# Nanobody changes at a helical surface of protein hir1

The binder covered a mostly helical surface of protein hir1 from Mirini, where a tryptophan and several aliphatic side chains lay among charged residues. All structures were computed, and every statement about binding rests on an assessment of those modelled interfaces rather than on measurement.

Target sequence: MKALTVLLCLAGAVATVNTSSLSSVMASPTESEDPELTEQWSQHKDAIMLRLEENDADLKRQYQEQLEKVKSSSGIEKESAQKKADALKLEIQKSELVISRLKNV

Starting nanobody: EVQLVESGGGLVQPGGSLTLSCAASGFTISDYLMAWYRQAPGKKRELVAGIFRNVPPDYMDSVKGRFTISRDNAKNSVYLQMNSLRAEDTAVYYCAADDGTGSKPEYWGQGTLVTVSS

This is the structural model for those sequences.
Amino acid sequence: MKALTVLLCLAGAVATVNTSSLSSVMASPTESEDPELTEQWSQHKDAIMLRLEENDADLKRQYQEQLEKVKSSSGIEKESAQKKADALKLEIQKSELVISRLKNV
Amino acid sequence: EVQLVESGGGLVQPGGSLTLSCAASGFTISDYLMAWYRQAPGKKRELVAGIFRNVPPDYMDSVKGRFTISRDNAKNSVYLQMNSLRAEDTAVYYCAADDGTGSKPEYWGQGTLVTVSS
């Protein structure tokens, strides 16, 4: 929460409030939520989450492909496949951390 | 202090192009959901485009193929490239940001006016 922005909103609301009209000002649209804006944001977050999960699944497919190359190769080809597998494992770990953070909301 | 500062708005003819910029300070955009909204005269604010990390951006239907959202983490900035502009694109454009925990964007810029007129 950024205090300056919140403080400006609160200062505006407090400055306009009087005793007997407090209930009507508190119900007023000065801080009202736009349901369509909230719904658009929720749909956007859902789309982003789906794309994150699709990317994670693709990283896992690539990882399994490199593990198969490690098993079926030798020499430089095997070493290259192992390095790619190691890099993909790190990317999967990062991907799952991001997904976990967003799901906890 | 968090700030989002939009720039690049102006008067443009139909069919023209503009690039909007949003410079963020007080947080790092790399792990935030970043978006452009717009509000036309007499209308409600609407989501235009959104971007998060490396995943494909999200666009409202009416701007797909004409608008492109992008980001530059090194400059801590988000951009909206607007091509093939139409009169109905006339609006105040707002940059918005959230870390994913809110039911709506937590941070908003002050807006930049785009006017599409002959």
């Amino acid at each position: 929460m950024k205090a300056l922005t919140v403080l400006l909103c609160l200062a505006g609301a407090v400055a306009t409030v009087n005793t007997s009209s407090l209930s009507s000002v508190m119900a007023s649209p000065t801080e009202s939520e736009d349901p369509e804006l909230t719904e658009q944001w929720s749909q956007h977050k859902d789309a982003i989450m789906l794309r994150l999960e699709e990317n994670d699944a693709d990283l896992k497919r690539q990882y399994q492909e490199q593990l198969e190359k490690v098993k079926s190769s030798s020499g430089i080809e095997k070493e290259s496949a192992q390095k790619k597998a190691d890099a993909l494992k790190l990317e999967i770990q990062k991907s799952e951390l991001v997904i976990s953070r967003l799901k906890n909301v | 202090e968090v700030q989002l500062v939009e720039s690049g708005g102006g008067l443009v003819q139909p069919g023209g192009s503009l690039t909007l910029s949003c410079a963020a300070s007080g947080f790092t955009i790399s792990d935030y959901l970043m978006a452009w909204y717009r509000q036309a005269p007499g209308k409600k604010r609407e989501l235009v485009a959104g971007i998060f990390r490396n995943v494909p951006p999200d666009y409202m239907d009416s701007v797909k193929g004409r608008f492109t959202i992008s980001r530059d983490n090194a400059k801590n900035s988000v951009y909206l490239q607007m091509n093939s502009l139409r009169a109905e694109d006339t609006a105040v454009y707002y940059c918005a940001a959230d870390d994913g925990t809110g039911s709506k964007p937590e941070y908003w810029g002050q807006g930049t006016l785009v006017t599409v007129s002959s």

Numbering is sequential along each chain and follows no antibody scheme. Each step changed the best design so far within its binding loops, CDR1 to CDR3.

## Lys104 to Val

Changing lysine 104 to valine left predicted binding about the same. The CDR3 lysine had rested against target Leu37, while valine also reached target Glu31 and Thr38 in a shifted pose. The wider contact brought no clear benefit, and the starting design was retained.

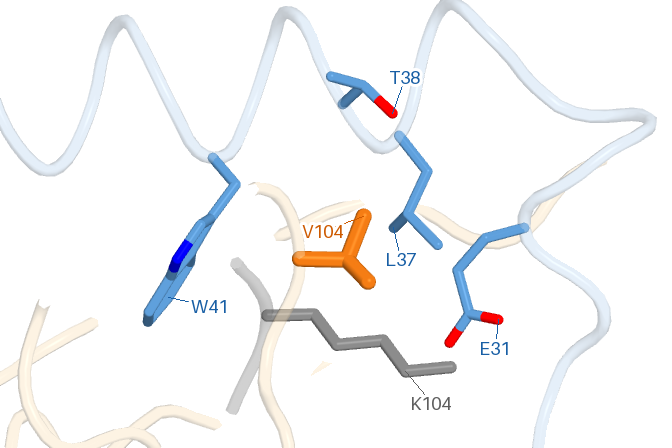
Lysine 104 to valine beside target Glu31, Leu37 and Thr38, with the old side chain gray, the new one orange and target residues blue. Throughout, dashed lines are the polar contacts of just the one model drawn; the text counts only contacts that most of the models share.

## Pro56 to Arg, Asp58 to Leu

Proline 56 to arginine and aspartate 58 to leucine, both in CDR2, were together predicted to strengthen binding. Arg56 kept a backbone hydrogen bond to target Arg51 and, despite approaching that like charge, added a salt bridge with target Glu54. Leu58 traded aspartate's hydrogen bond and salt bridge for packing against target His44, Ala47, Ile48 and Arg51. Either change could have contributed, and both were carried forward.

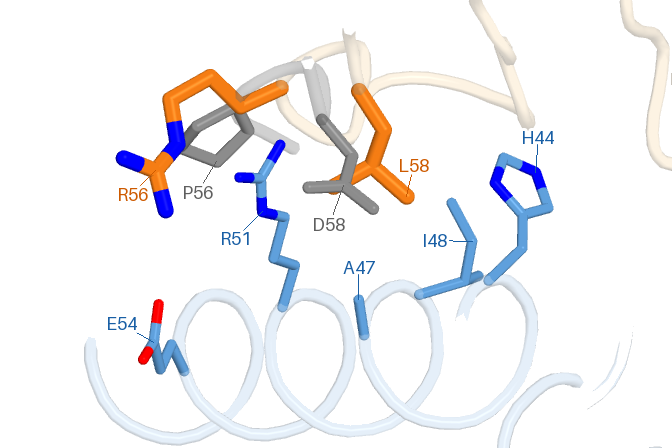
Aspartate 58 to leucine and proline 56 to arginine near target His44, Arg51 and Glu54.

## Pro105 to Leu

Proline 105 to leucine was expected to reduce affinity sharply. This CDR3 proline had lain against target Trp41, and without it the nanobody could not be placed reliably. Its ring may both shape the loop and fit the tryptophan, and it was retained.

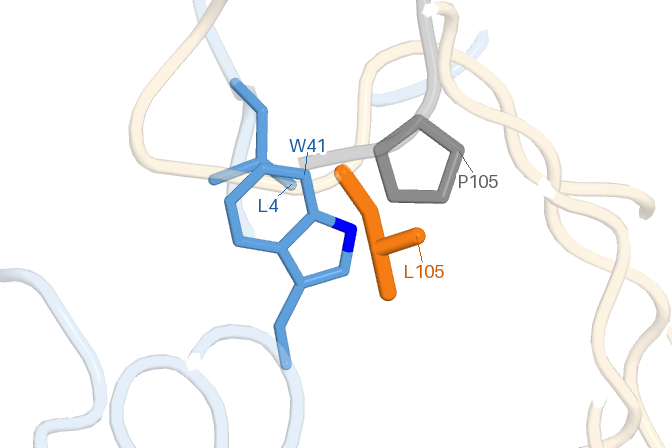
Proline 105 to leucine with target Leu4 and Trp41.

## Leu33 to Ala, Asn54 to Gly, Arg56 to Pro

Leucine 33 to alanine, asparagine 54 to glycine and arginine 56 to proline gave a far poorer predicted binder, which was discarded. In CDR1, Leu33 had contacted target Trp41, Lys45 and Ile48. In CDR2, Asn54 had grazed target Asn55 and Arg56 had paired with target Glu54. Lost packing and charge pairing were plausible causes, but no dependable pose emerged to check them.

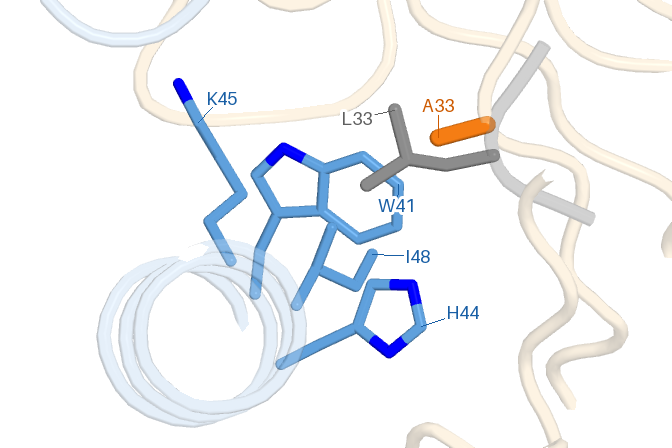
Leucine 33 to alanine near target Trp41, Lys45 and Ile48.

## Lys104 to Val, with Arg56 and Leu58 present

On the altered CDR2 background, lysine 104 to valine was expected to enhance affinity. Lysine now only brushed target Trp41, whereas valine settled against target Leu37 and Thr38, although binder Leu33 lost touch with target Lys45. The value of this small nonpolar side chain apparently depended on the pose set by the rest of the binder. Val104 was kept.

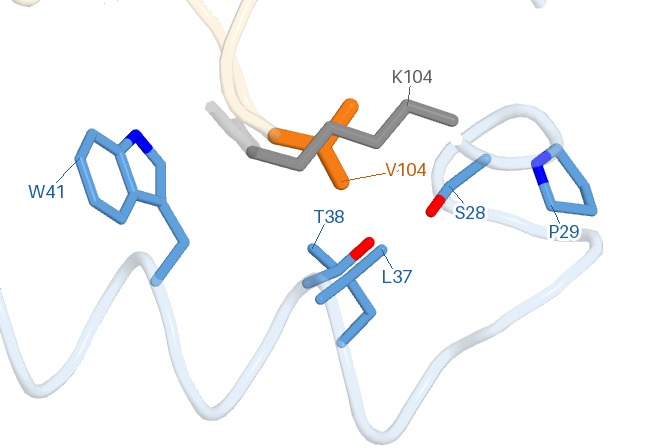
Lysine 104 to valine beside target Leu37, Thr38 and Trp41.

## Pro57 to Asp

Proline 57 to aspartate was predicted to weaken binding greatly and was not adopted. Aspartate formed a salt bridge with target Arg51, but the backbone hydrogen bonds from binder positions 56 and 57 to that arginine disappeared. Proline probably held CDR2 in a shape worth more than the added charge pair.

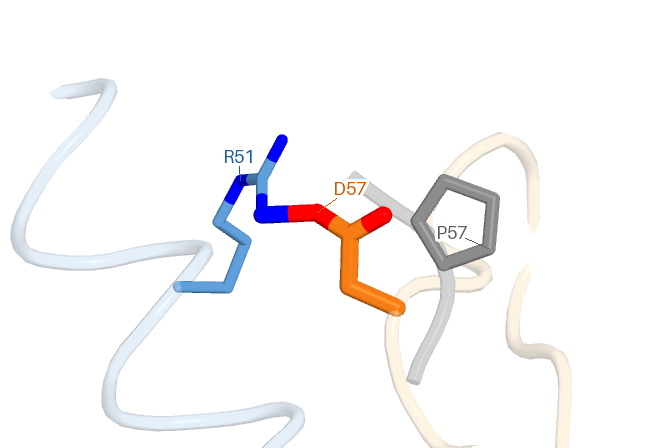
Proline 57 to aspartate beside target Arg51.

## Ile29 to Val, Leu58 to Asp, Ser103 to Pro

With isoleucine 29 to valine, leucine 58 to aspartate and serine 103 to proline, the design underperformed in silico. Position 29 in CDR1 made no steady contact in either form. Asp58 regained its polar bonds but gave up target Ala47 and Ile48, while Pro103 in CDR3 lost serine's hydrogen bond to target Glu31. Either loss could have mattered, and none of the changes was kept.

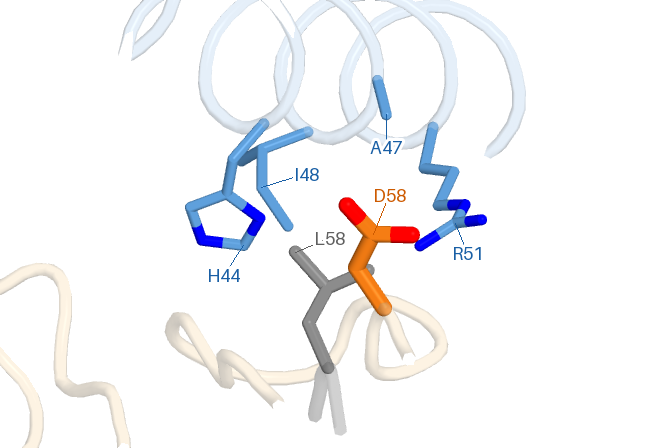
Leucine 58 to aspartate among target His44, Ala47, Ile48 and Arg51.

## Leu33 to Ile, Phe52 to Val, Ser103 to Gln

Leucine 33 to isoleucine, phenylalanine 52 to valine and serine 103 to glutamine together outperformed the best design so far in silico. Ile33 still met target Trp41 and Ile48, and Gln103 touched target Glu31 without serine's hydrogen bond. In CDR2, Val52 held target Ile48 and Leu52 but no longer reached target Val98 and Leu102.

As the pose shifted, binder Arg53 gained a salt bridge with target Glu91 and contact with target Leu52 and Lys94, perhaps because its smaller neighbour made room. All three changes were carried forward.

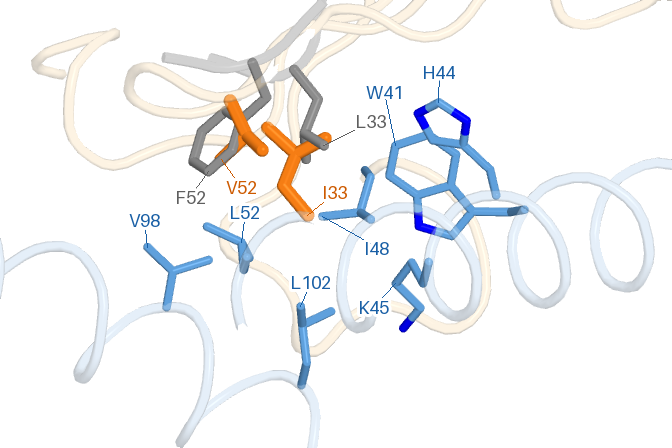
Phenylalanine 52 to valine and leucine 33 to isoleucine near target Trp41, Ile48 and Leu52.

## Val55 to Ser, Val104 to Thr, Tyr107 to Lys

Valine 55 to serine, valine 104 to threonine and tyrosine 107 to lysine were expected to hurt considerably and were dropped. In CDR2, Ser55 stayed against target Arg51 but lost target Leu52 and Asn55. In CDR3, Thr104 preserved valine's contacts, and position 107 had no stable partner before or after. Making two contacting valines polar may have been costly, though no change was isolated.

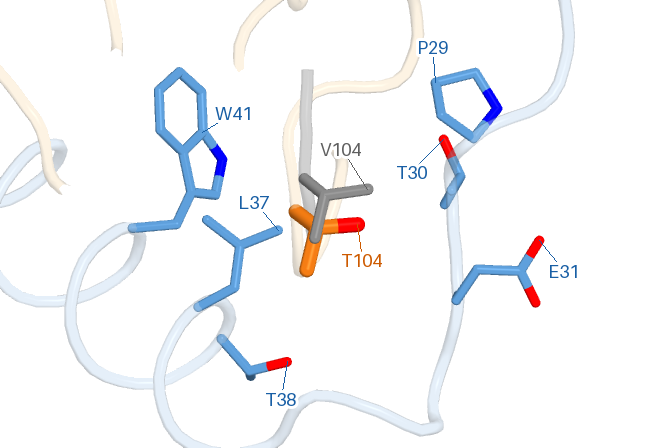
Valine 104 to threonine beside target Leu37 and Thr38.

## Val52 to Phe

Returning valine 52 to phenylalanine produced a poorer predicted binder. The ring recovered target Val98 and Leu102, but the pose moved, separating binder Ala35 and Tyr37 from target Trp41 and binder Arg53 from target Leu52. This single change supported keeping valine and suggested that bulk here compromised the fit elsewhere.

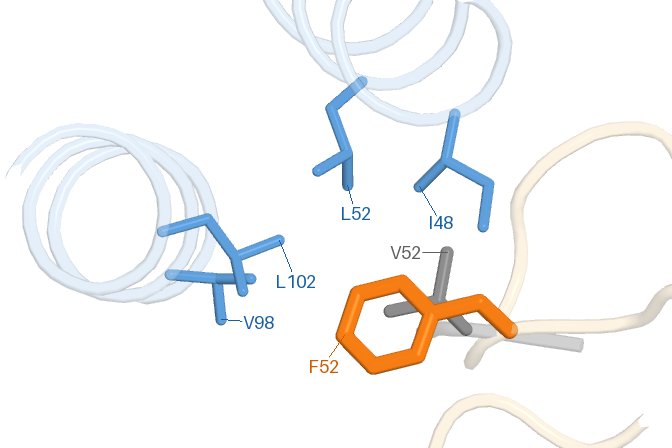
Valine 52 to phenylalanine among target Ile48, Leu52, Val98 and Leu102.

## Leu58 to Ser

Leucine 58 to serine was expected to reduce affinity. Serine offered a hydrogen bond to target His44 in place of leucine's packing across target His44, Ala47, Ile48 and Arg51. This patch appeared to favor nonpolar coverage over a polar bond, and leucine stayed.

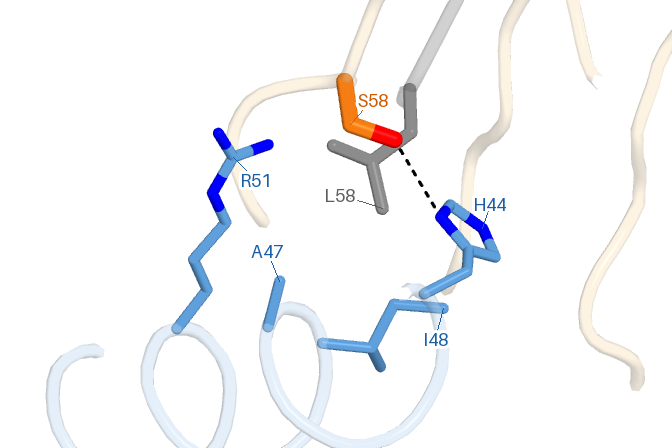
Leucine 58 to serine among target His44, Ala47, Ile48 and Arg51.

## Val52 to Phe, Leu58 to Asp, Gln103 to Gly

The combination of valine 52 to phenylalanine, leucine 58 to aspartate and glutamine 103 to glycine underperformed badly in silico and was set aside. Phe52 added target Val98, but Asp58 contacted only target His44, and Gly103 lost target Glu31. Binder Arg53 also parted from target Leu52, Glu91 and Lys94, so the cost was probably shared among several sites.

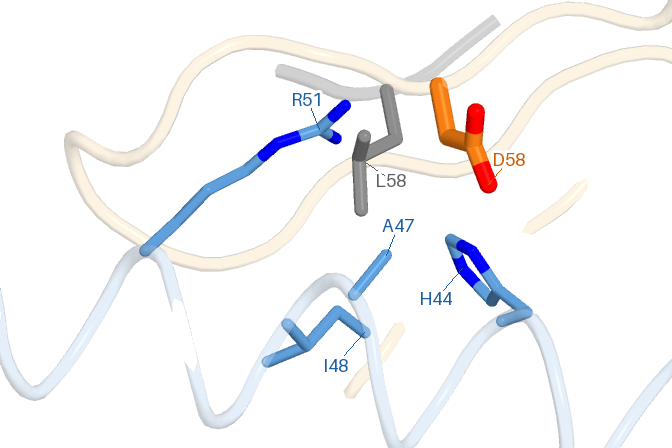
Leucine 58 to aspartate with target His44, Ala47, Ile48 and Arg51.

## Arg56 to Pro, Leu58 to Asp, Gln103 to Gly

Arginine 56 to proline, leucine 58 to aspartate and glutamine 103 to glycine were predicted to weaken binding severely and were rejected. The replaced residues had contacted target Arg51, the patch around target Ala47, and target Glu31, respectively. The new pose was too uncertain to show which contacts survived.

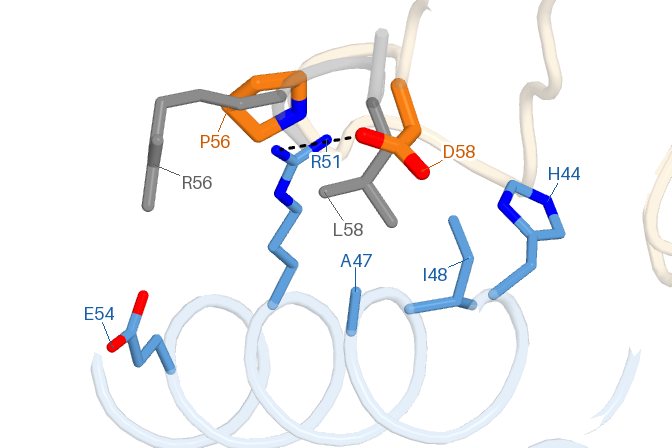
Leucine 58 to aspartate and arginine 56 to proline near target His44, Arg51 and Glu54.

## Val52 to Phe, Arg56 to Pro, Leu58 to Tyr

Changing valine 52 to phenylalanine, arginine 56 to proline and leucine 58 to tyrosine yielded a much poorer predicted binder. Phe52 reached target Val98 and Leu102, while binder Arg53 again lost its salt bridge. Pro56 touched target Arg51 without the backbone hydrogen bond, and Tyr58 met only target His44, perhaps being too large for leucine's place. The best design so far stood.

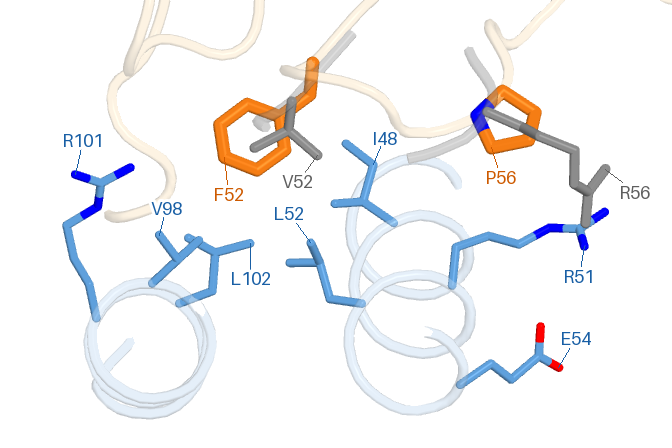
Valine 52 to phenylalanine and arginine 56 to proline near target Ile48, Arg51 and Val98.

## Asn54 to Asp, Gly100 to Val

Asparagine 54 to aspartate with glycine 100 to valine was expected to hurt greatly, and neither was kept. Asn54 had hydrogen-bonded to target Glu91, whereas aspartate put a like charge beside it. In CDR3, Val100 maintained the backbone hydrogen bond to target Lys45 and touched target Arg101, but binder Asp31 and Asp99 lost that arginine. Repulsion, crowding or both could have been responsible.

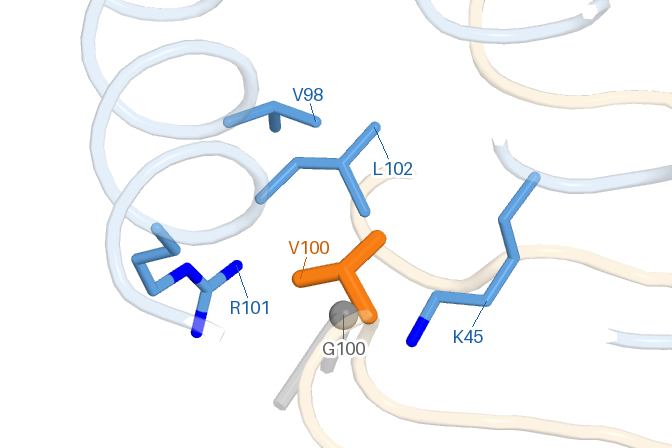
Glycine 100 to valine near target Lys45 and Arg101.

## Asn54 to Tyr, Arg56 to Val

A design carrying asparagine 54 to tyrosine and arginine 56 to valine underperformed by a wide margin in silico and was dropped. Tyr54 retained a hydrogen bond to target Glu91 and spread over target Leu52, Lys94 and Ser95. It seemingly displaced binder Arg53, which lost target Leu52, Glu91 and Lys94. Val56, meanwhile, scarcely reached target Arg51.

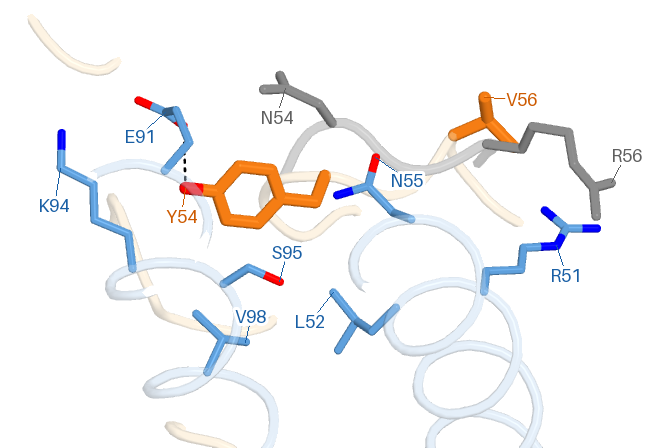
Asparagine 54 to tyrosine and arginine 56 to valine near target Arg51, Glu91 and Lys94.

## Pro105 to Ile

Proline 105 to isoleucine was predicted to weaken binding substantially, so proline remained. Isoleucine still lay against target Trp41, but binder Ala35 and Tyr37 no longer did. Together with the earlier leucine result, this suggested that nonpolar character could not substitute for proline's shape.

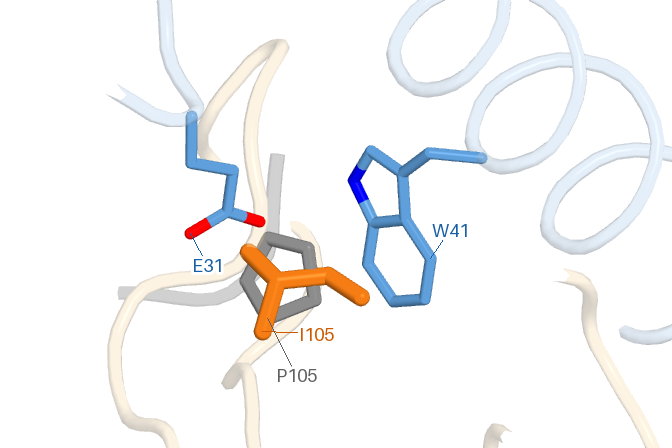
Proline 105 to isoleucine with target Glu31 and Trp41.

## Arg56 to Trp, Asp98 to Val, Gly102 to Met

Arginine 56 to tryptophan, aspartate 98 to valine and glycine 102 to methionine were expected to reduce affinity steeply and were not retained. Arg56 and Gly102 had made backbone hydrogen bonds to target Arg51 and Lys45, respectively, and Asp98 had rested on target Trp41. Added bulk may have disturbed CDR2 and CDR3, but without a reliable pose the cause remained unresolved.

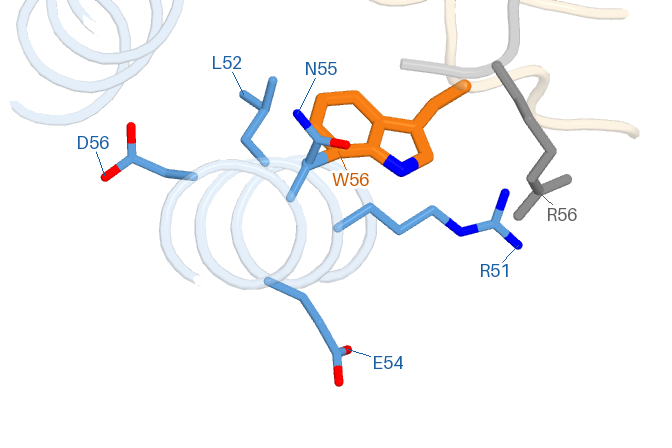
Arginine 56 to tryptophan near target Arg51, Glu54 and Asn55.

## The final design

The best design overall was: EVQLVESGGGLVQPGGSLTLSCAASGFTISDYIMAWYRQAPGKKRELVAGIVRNVRPLYMDSVKGRFTISRDNAKNSVYLQMNSLRAEDTAVYYCAADDGTGQVPEYWGQGTLVTVSS

It combined leucine 33 to isoleucine, phenylalanine 52 to valine, proline 56 to arginine, aspartate 58 to leucine, serine 103 to glutamine and lysine 104 to valine. It was a far better predicted binder than the starting nanobody, with a confidently modelled interface.

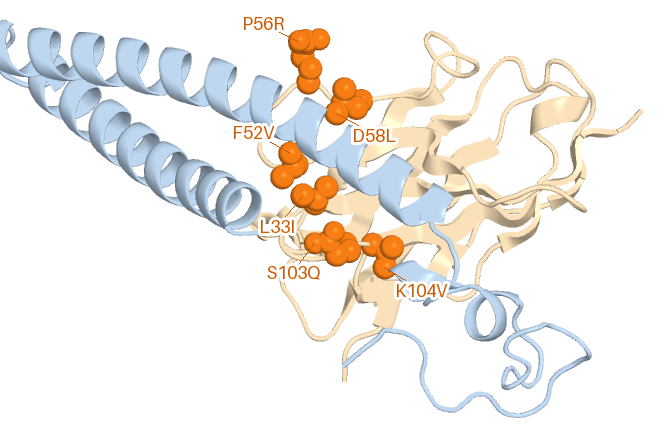
The final complex, with the target pale blue, the binder pale orange and side chains that differ from the start as orange spheres.

## What the predictions favored on this target

The predictions favored aliphatic side chains of modest size along the target's helical face. These were binder Leu58 over target His44, Ala47, Ile48 and Arg51, binder Val52 against target Ile48 and Leu52, and, once CDR2 had changed, binder Val104 against target Leu37 and Thr38. Target Trp41 was enclosed by binder Ile33, Ala35, Tyr37, Asp98 and Pro105.

Polar contacts bordered this packing in the favored model. Binder Arg53 and Asn54 engaged target Glu91, while backbone hydrogen bonds linked binder Arg56 and Pro57 to target Arg51, and binder Gly100 and Gly102 to target Lys45.

Single changes in the binder argued against replacing Pro57 or Pro105, restoring phenylalanine at 52, or putting serine at 58. Less directly, combined changes argued against aspartate at 54 or 58, polar residues at 55 and 104, and enlarging the CDR3 glycines. An added salt bridge or broader local contact was not predicted to help when it came at the expense of the backbone bonds to target Arg51 or the packing around target Trp41.